An alanine on a helix sits in the middle of this site, with an arginine beside it and proline-rich loops nearby. It belongs to the target, the ribonuclease P protein component from an unclassified member of the Parcubacteria group. The binder is a nanobody, numbered sequentially along its chain. All structures and binding outcomes here are computed predictions, with no experiment behind them.

The target sequence: MLPTRSRLTGRTASFVAKRGRSIGGAILRIKWAPARGPLSRATVVAGLTVSKSAVVRNRLKRQCREALRPLLARISPPINLMVFITKAAIGKSFFELKSELEQLLKKARLI

The starting nanobody: DVQLVESGGGLVQPGGSLRLSCAASESIFSGYNMAWYRQGPGEQRELVAVISSRGRQNYADSVKGRFTISRDNAKNMVYLLMSNLRPEDTAVYYCNRVYLDPWGQGTQVTVSS

Predicted complex (target, then binder):
Amino acid sequence: MLPTRSRLTGRTASFVAKRGRSIGGAILRIKWAPARGPLSRATVVAGLTVSKSAVVRNRLKRQCREALRPLLARISPPINLMVFITKAAIGKSFFELKSELEQLLKKARLI
Amino acid sequence: DVQLVESGGGLVQPGGSLRLSCAASESIFSGYNMAWYRQGPGEQRELVAVISSRGRQNYADSVKGRFTISRDNAKNMVYLLMSNLRPEDTAVYYCNRVYLDPWGQGTQVTVSS
């Protein structure tokens, strides 16, 4: 679970979703914009198109948040980050999620 | 074996200076953004300053211009130089990677006349 101070919510999340830079991979997509504060903030999104099961969506979000935690600790400069889970993430391991997150963040030159 | 050890705290008068040190294992330190946090009595732990693995510094508004964070990557050390200290800076100071466990025991800074 992401710490409270690292969570991205509300209008800032809307801005990142609409106007942020974007890179997609096989199972995830990231969008981000510069943050004003000293720390990056993030949210993980899994919509109904990923699964109609709330149990499945919540499990995927939890796994993705935990994969993201050590990567957020390496991001510089500070950003507001959204991670969008796709249907292709169903059945992927924790390490597969973390590996793609790391690859996307490196491609964005954020780590 | 995975340790964070903070030191350098003490009693100091308002307007004084202290330099805090943090020794971290390589597994905690290498490649990570490191931060200083503080926790006053009955308060939640709050961020003070962050330094990226490449040396980019960011500060909480309450300490800008008074505190300087630095790191020595060869020694796995993080430092906090605190200048012009105020009574409200009184807290236990902790160093860690942002967002991650574990935590060290911290070092007490007390600013009092």

At the outset, the binder's CDR1 loop lies against that alanine, target A73, and its neighbor R74. CDR2 covers target P38, L39 and P77, while CDR3 reaches from the helix to the target's N-terminal stretch. Each design is made from the running best, initially the starting nanobody, and compared with it.

## Tyrosine at 33

Binder N33 rests on target A73 and R74 and hydrogen-bonds to the backbone of A73 and I75. Is N33Y a gain or a loss for predicted binding?

Seemingly a loss. The design has no reliable pose, so its contacts are unknown. Asparagine's short amide suits exposed backbone, and a tyrosine ring probably cannot make the same bonds in so little room.

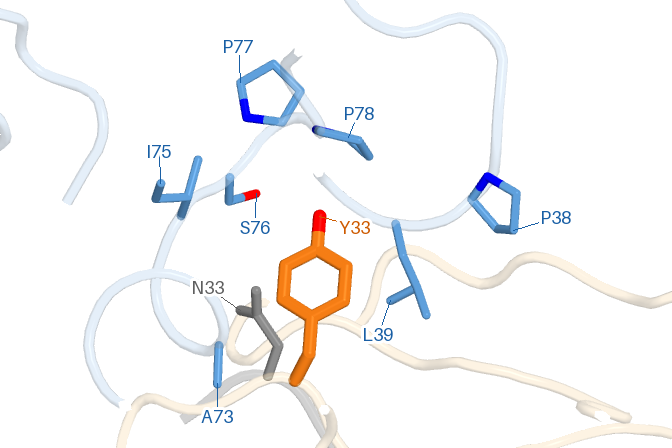
N33Y near target A73, I75 and S76, with the old side chain gray, the new one orange and target residues blue. Here and below, any dashes link polar atoms that lie close in one sampled model; a bond that most other predictions lack is treated as absent in the text.

## Positions 33 and 99

N33H+Y99F changes the same asparagine along with binder Y99, which touches target P3, S6, L39 and L72 and hydrogen-bonds with S40 and R69. Is it predicted to outperform the running best?

No, it underperforms by a wide margin, and its placement is uncertain. Histidine may disturb the backbone bonds at 33, while phenylalanine lacks the hydroxyl that likely reaches the backbone of target S40. Either could be responsible.

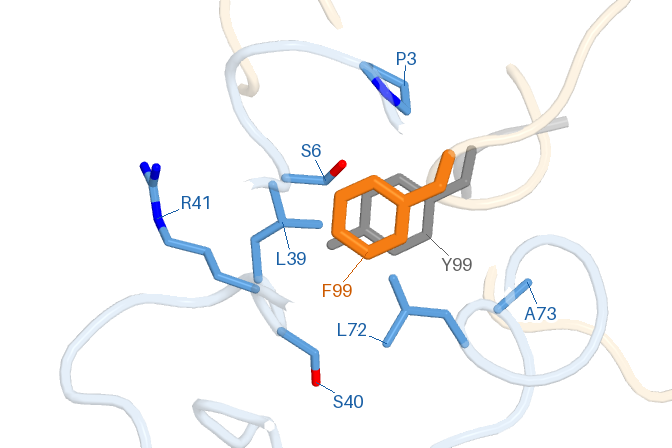
Y99F among target P3, S6, L39, S40 and L72.

## The end of CDR3

Binder L100 lies on target R69, P70 and A73, and binder D101 forms a salt bridge with R69. True or false: with L100Y+D101E, predicted binding falls below the running best.

False; the design is predicted to bind better and becomes the running best. E101 keeps the salt bridge, but Y100 makes no lasting contact. Binder R97 now meets target A73, and Y99 loses its backbone bond to R69. The loop may settle more comfortably, though the contacts neither clearly explain the gain nor single out a substitution.

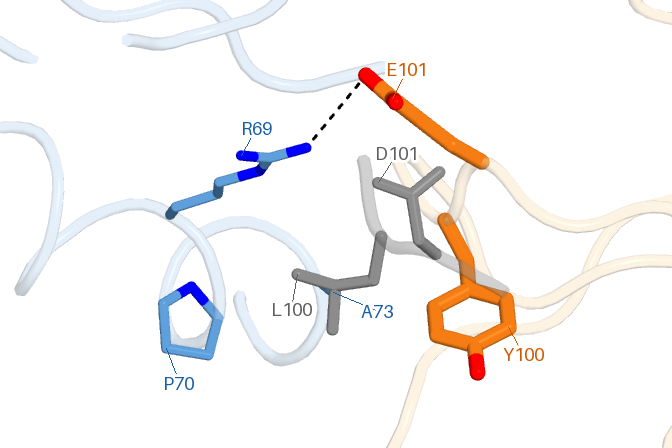
L100Y+D101E beside target R69, P70 and A73.

## Positions 31, 32 and 58

Binder G31 grazes target R74, Y32 lies against A73 and R74, and N58 rests on P38. Is G31E+Y32W+N58V bad news for predicted binding?

Yes, it suffers badly, and no trustworthy pose emerges. A glutamate near an arginine looks attractive, but replacing glycine restricts the backbone, and tryptophan adds bulk next door. CDR1 may be distorted, although V58 could also contribute.

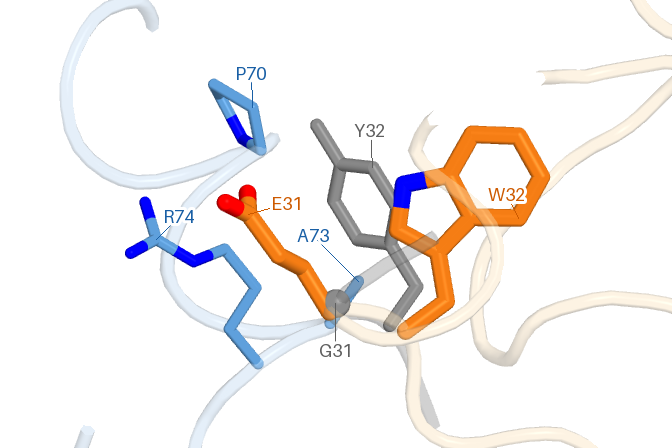
Y32W and G31E near target P70, A73 and R74.

## Positions 32 and 98

Binder Y32 covers target A73 and R74, and V98 sits between target L39 and A73. Would you call Y32D+V98F a gain or a loss for predicted binding?

Seemingly a large loss, with the binder's position left unresolved. Aspartate gives up the ring's broad surface, and phenylalanine may overfill the valine's space. Both are plausible causes.

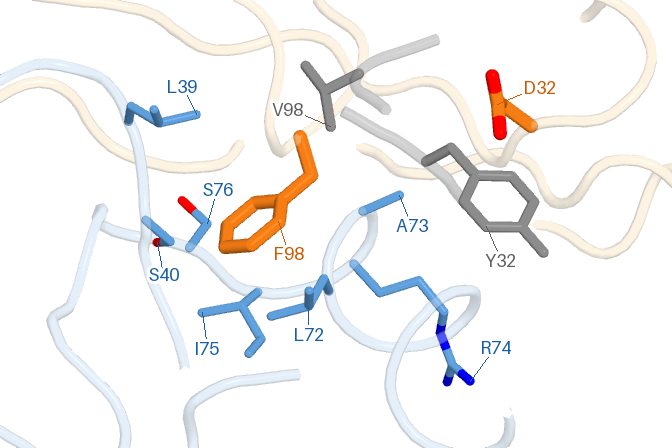
V98F and Y32D near target L39, A73 and R74.

## Lysine at 98

V98K alters only the valine lying against target L39 and A73. Does it outperform the running best in the prediction?

No, it falls far short and yields no dependable pose. The likely reason is that a long, charged side chain suits neither the size nor the greasy character of this spot. Burying lysine without a partner is costly.

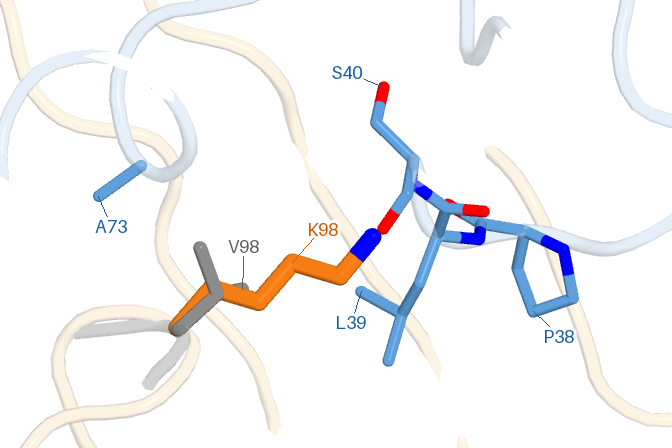
V98K, laid onto the earlier design's pose, near target L39 and A73.

## Positions 32, 52 and 58

Binder Y32 contacts target A73 and R74, S52 brushes S76, and N58 touches P38. True or false: Y32W+S52Q+N58F is expected to bind less well than the running best.

True, much less well. W32 and F58 keep the old partners, Q52 bonds to the backbone of target P38 and touches P78, and binder R54 bonds to the backbone of target S76. However, binder N33 loses its contact with R74, R56 with P77, and R97 with A73. The larger side chains may together push the binder out of its close fit.

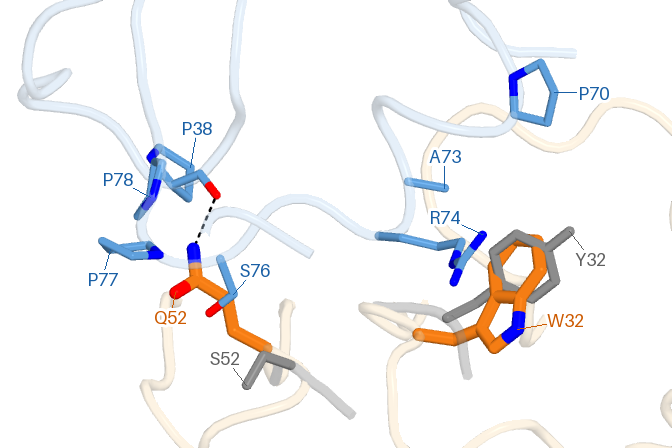
Y32W and S52Q with target P38, A73, R74 and P78.

## Leucine at 50

Binder V50 sits against target L39. Is V50L bad news for modelled binding?

Yes, it drops sharply. L50 still touches L39, so the contacts do not explain the loss. Leucine is longer and branches farther from the backbone, which may be awkward in a space that fits valine closely.

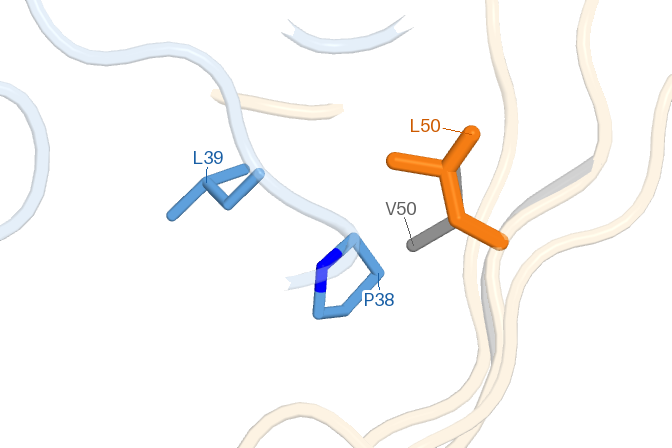
V50L beside target P38 and L39.

## Tyrosine at 58

Binder N58 leans on target P38. In your view, is N58Y a gain or a loss for predicted binding?

Seemingly neither; it is a wash, and the running best stays. Y58 touches target P38 and P78, while binder R56 loses P77. Aromatic rings generally stack well on proline, but here one contact may simply be traded for another.

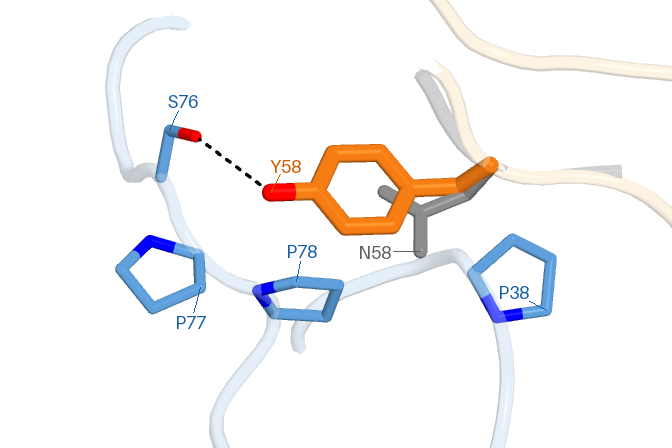
N58Y near target P38, P77 and P78.

## Positions 31, 52 and 99

Binder G31 and S52 only skim target R74 and S76, whereas Y99 fits among P3, S6, L39 and L72 and bonds to the S40 backbone. Is G31D+S52D+Y99V predicted to outperform the running best?

No, it underperforms heavily and has no settled pose. Valine can reproduce neither tyrosine's reach nor its hydrogen bond, making it a natural suspect, but the aspartates may share the blame.

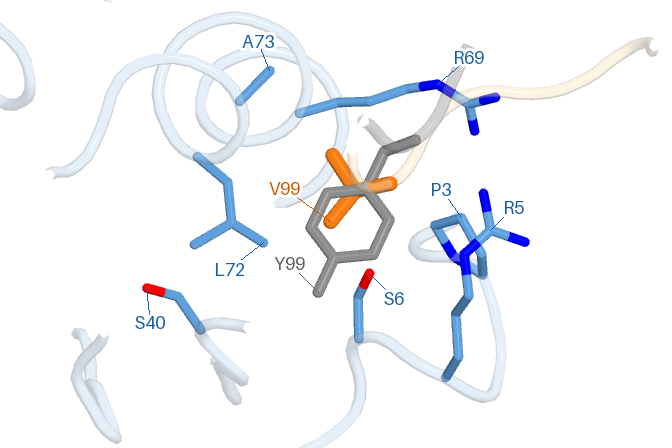
Y99V near target P3, S6, S40 and L72.

## Positions 31, 33 and 98

Binder G31 lies at the edge of target R74, N33 bonds to the A73 and I75 backbone, and V98 touches L39 and A73. True or false: G31N+N33D+V98P lowers predicted binding relative to the running best.

True, and by a lot; the binder cannot be placed with confidence. Aspartate has asparagine's shape but cannot donate side-chain hydrogen bonds to backbone carbonyls, and proline may kink CDR3. Their effects cannot be separated from each other or from G31N.

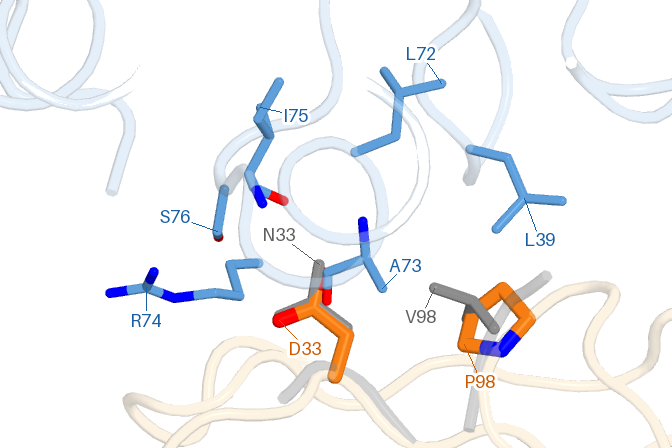
N33D and V98P, laid onto the earlier design's pose, near target L39, A73 and I75.

## Positions 30, 57 and 58

Binder S30 and Q57 have no steady hold on the target, while N58 touches P38. Is S30K+Q57I+N58Y bad news for predicted binding?

No, good news: it rises, and this becomes the running best. Y58 lies on target P38, and K30 and I57 remain out of regular contact. Since N58Y alone was neutral, the gain appears to need at least one of the other substitutions. They may help shape the loops, but the contacts do not show how.

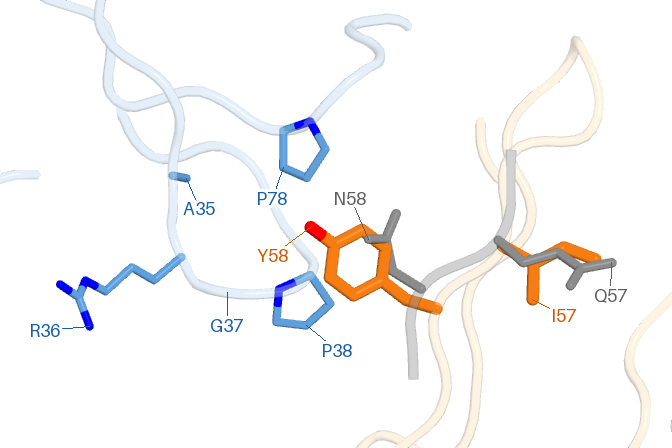
N58Y and Q57I near target R36, G37, P38 and P78.

## Positions 56 and 97

Binder R56 rests on target P77, and binder R97 on A73. Does R56V+R97S look like a gain or a loss for predicted binding?

Seemingly a heavy loss. V56 only brushes target S76, and S97 has no stable contact. Binder S52 gains a hydrogen bond to S76, but N33 no longer presses against A73. Arginine's long stem offers nonpolar surface, and both replacements are probably too short to supply it.

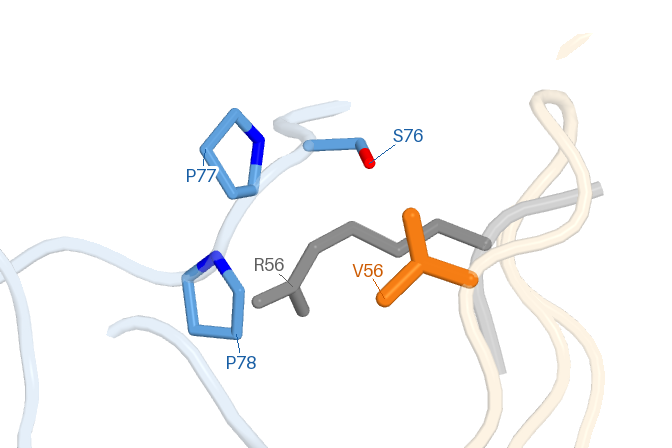
R56V beside target S76, P77 and P78.

## Positions 31, 56 and 97

G31Y+R56G+R97K changes the glycine skimming target R74 and the arginines touching target P77 and A73. Is it expected to outperform the running best?

No, it does far worse. Y31 hardly reaches R74, and neither G56 nor K97 holds a contact. Binder Y99 gains target S40 and A73 but loses P3, and binder R54 bonds to the backbone of target R109. Losing the arginines' contacts may again matter, even with the charge kept at 97, though G31Y clouds the comparison.

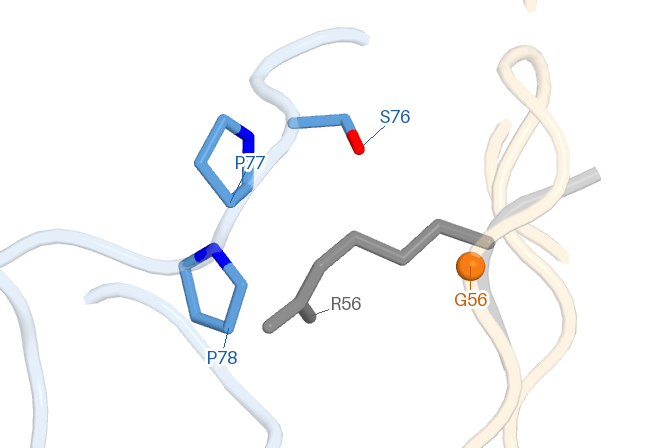
R56G beside target S76, P77 and P78.

## Positions 52, 56 and 101

Binder S52 grazes target S76, R56 lies on P77, and E101 touches R69 and forms a salt bridge with it. True or false: with S52T+R56M+E101Q, predicted binding no longer matches the running best.

False; it is predicted to bind about as well, and the running best is retained. M56 keeps target P77, T52 touches and hydrogen-bonds to S76, and Q101 lets go of R69. Binder R54 gains contact with S76 and bonds to the backbone of target R109 and I111. Methionine seems able to stand in for arginine's stem, and the new bonds may offset the missing salt bridge.

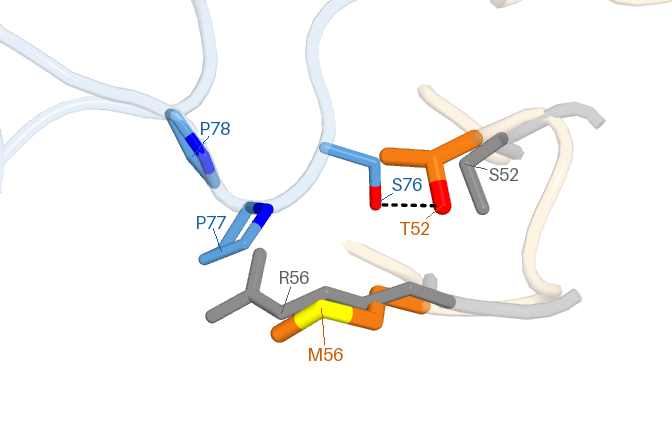
R56M and S52T with target S76, P77 and P78.

## Positions 56 and 58

Binder R56 contacts target P77, and Y58 contacts P38. Is R56K+Y58N bad news for computed binding?

Yes, it suffers greatly. K56 makes only glancing contact with target S76 and P77, N58 touches P38 and P78, and binder Y99 gains A73. Positive charge at 56 seems a poor substitute for firm contact with proline, although removing the ring at 58 may also cost something.

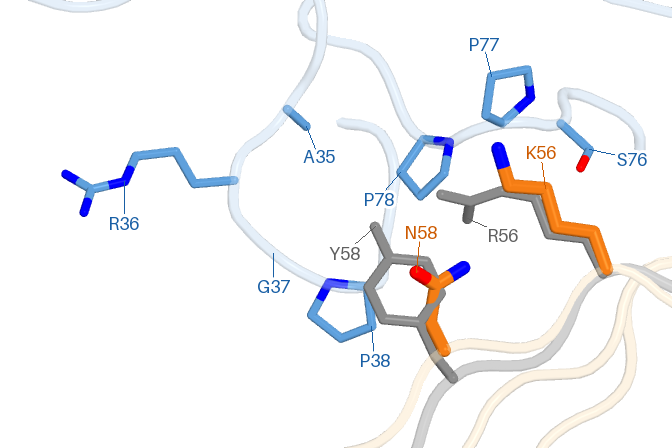
Y58N and R56K near target P38, S76, P77 and P78.

## Tryptophan at 58

Binder Y58 lies on target P38. Would you judge Y58W a gain or a loss for predicted binding?

Seemingly a gain, and it becomes the running best. W58 has the same partner, P38. This lone substitution earns the credit, probably because the broader indole ring covers the proline more fully.

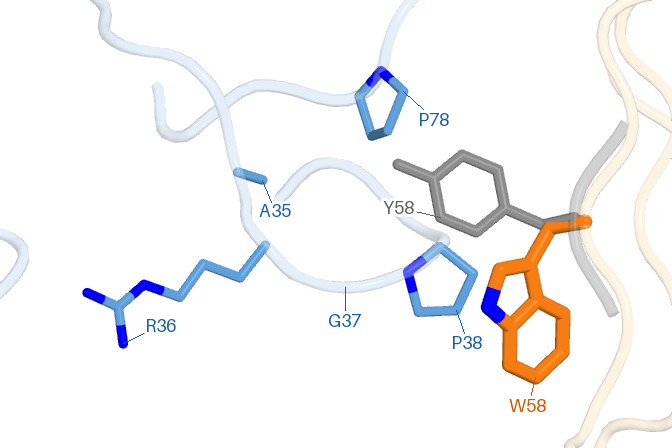
Y58W near target R36, G37, P38 and P78.

## What the predictions favor

The best design overall carries S30K+Q57I+N58W+L100Y+D101E. It is predicted to bind far better than the starting nanobody, and its interface is modelled with confidence.

Its sequence: DVQLVESGGGLVQPGGSLRLSCAASESIFKGYNMAWYRQGPGEQRELVAVISSRGRIWYADSVKGRFTISRDNAKNMVYLLMSNLRPEDTAVYYCNRVYYEPWGQGTQVTVSS

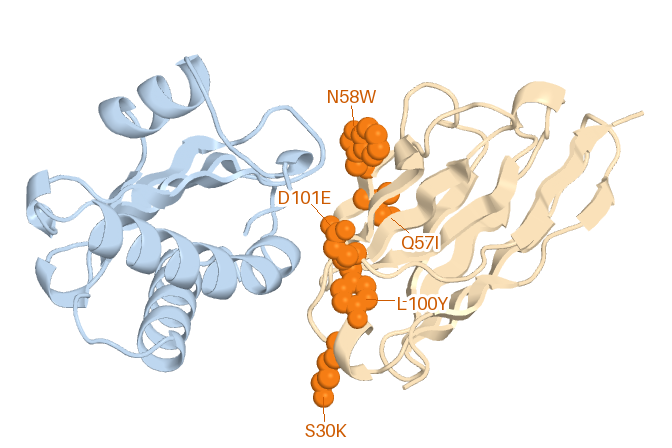
The final complex, with the target pale blue, the binder pale orange and side chains that differ from the start as orange spheres.

The predictions favor keeping the original core. Binder N33 supplies a small amide for the backbone of target A73 and I75, with Y32 covering P70, A73 and R74. Compact valines at 50 and 98, together with L47, surround target L39. Y99 provides a ring among target P3, S6, L39 and L72 and a hydrogen bond to S40, although it is never changed alone.

Around that core, they favor tryptophan at 58 on target P38 and a long side chain at 56 on P77, either arginine or, in one combination, methionine. R97 against target A73 also appears worth keeping. The pairs K30 with I57 and Y100 with E101 arrive in improved designs, without clear individual roles. The salt bridge to target R69 is not a steady feature of the final interface and may be dispensable.

The clearest things to avoid are tyrosine at 33, leucine at 50 and lysine at 98. Replacing G31 or Y32, or shortening 56 and 97, also fares badly, though only in combinations. Above all, the predictions favor a close fit to the target's nonpolar side chains and exposed backbone.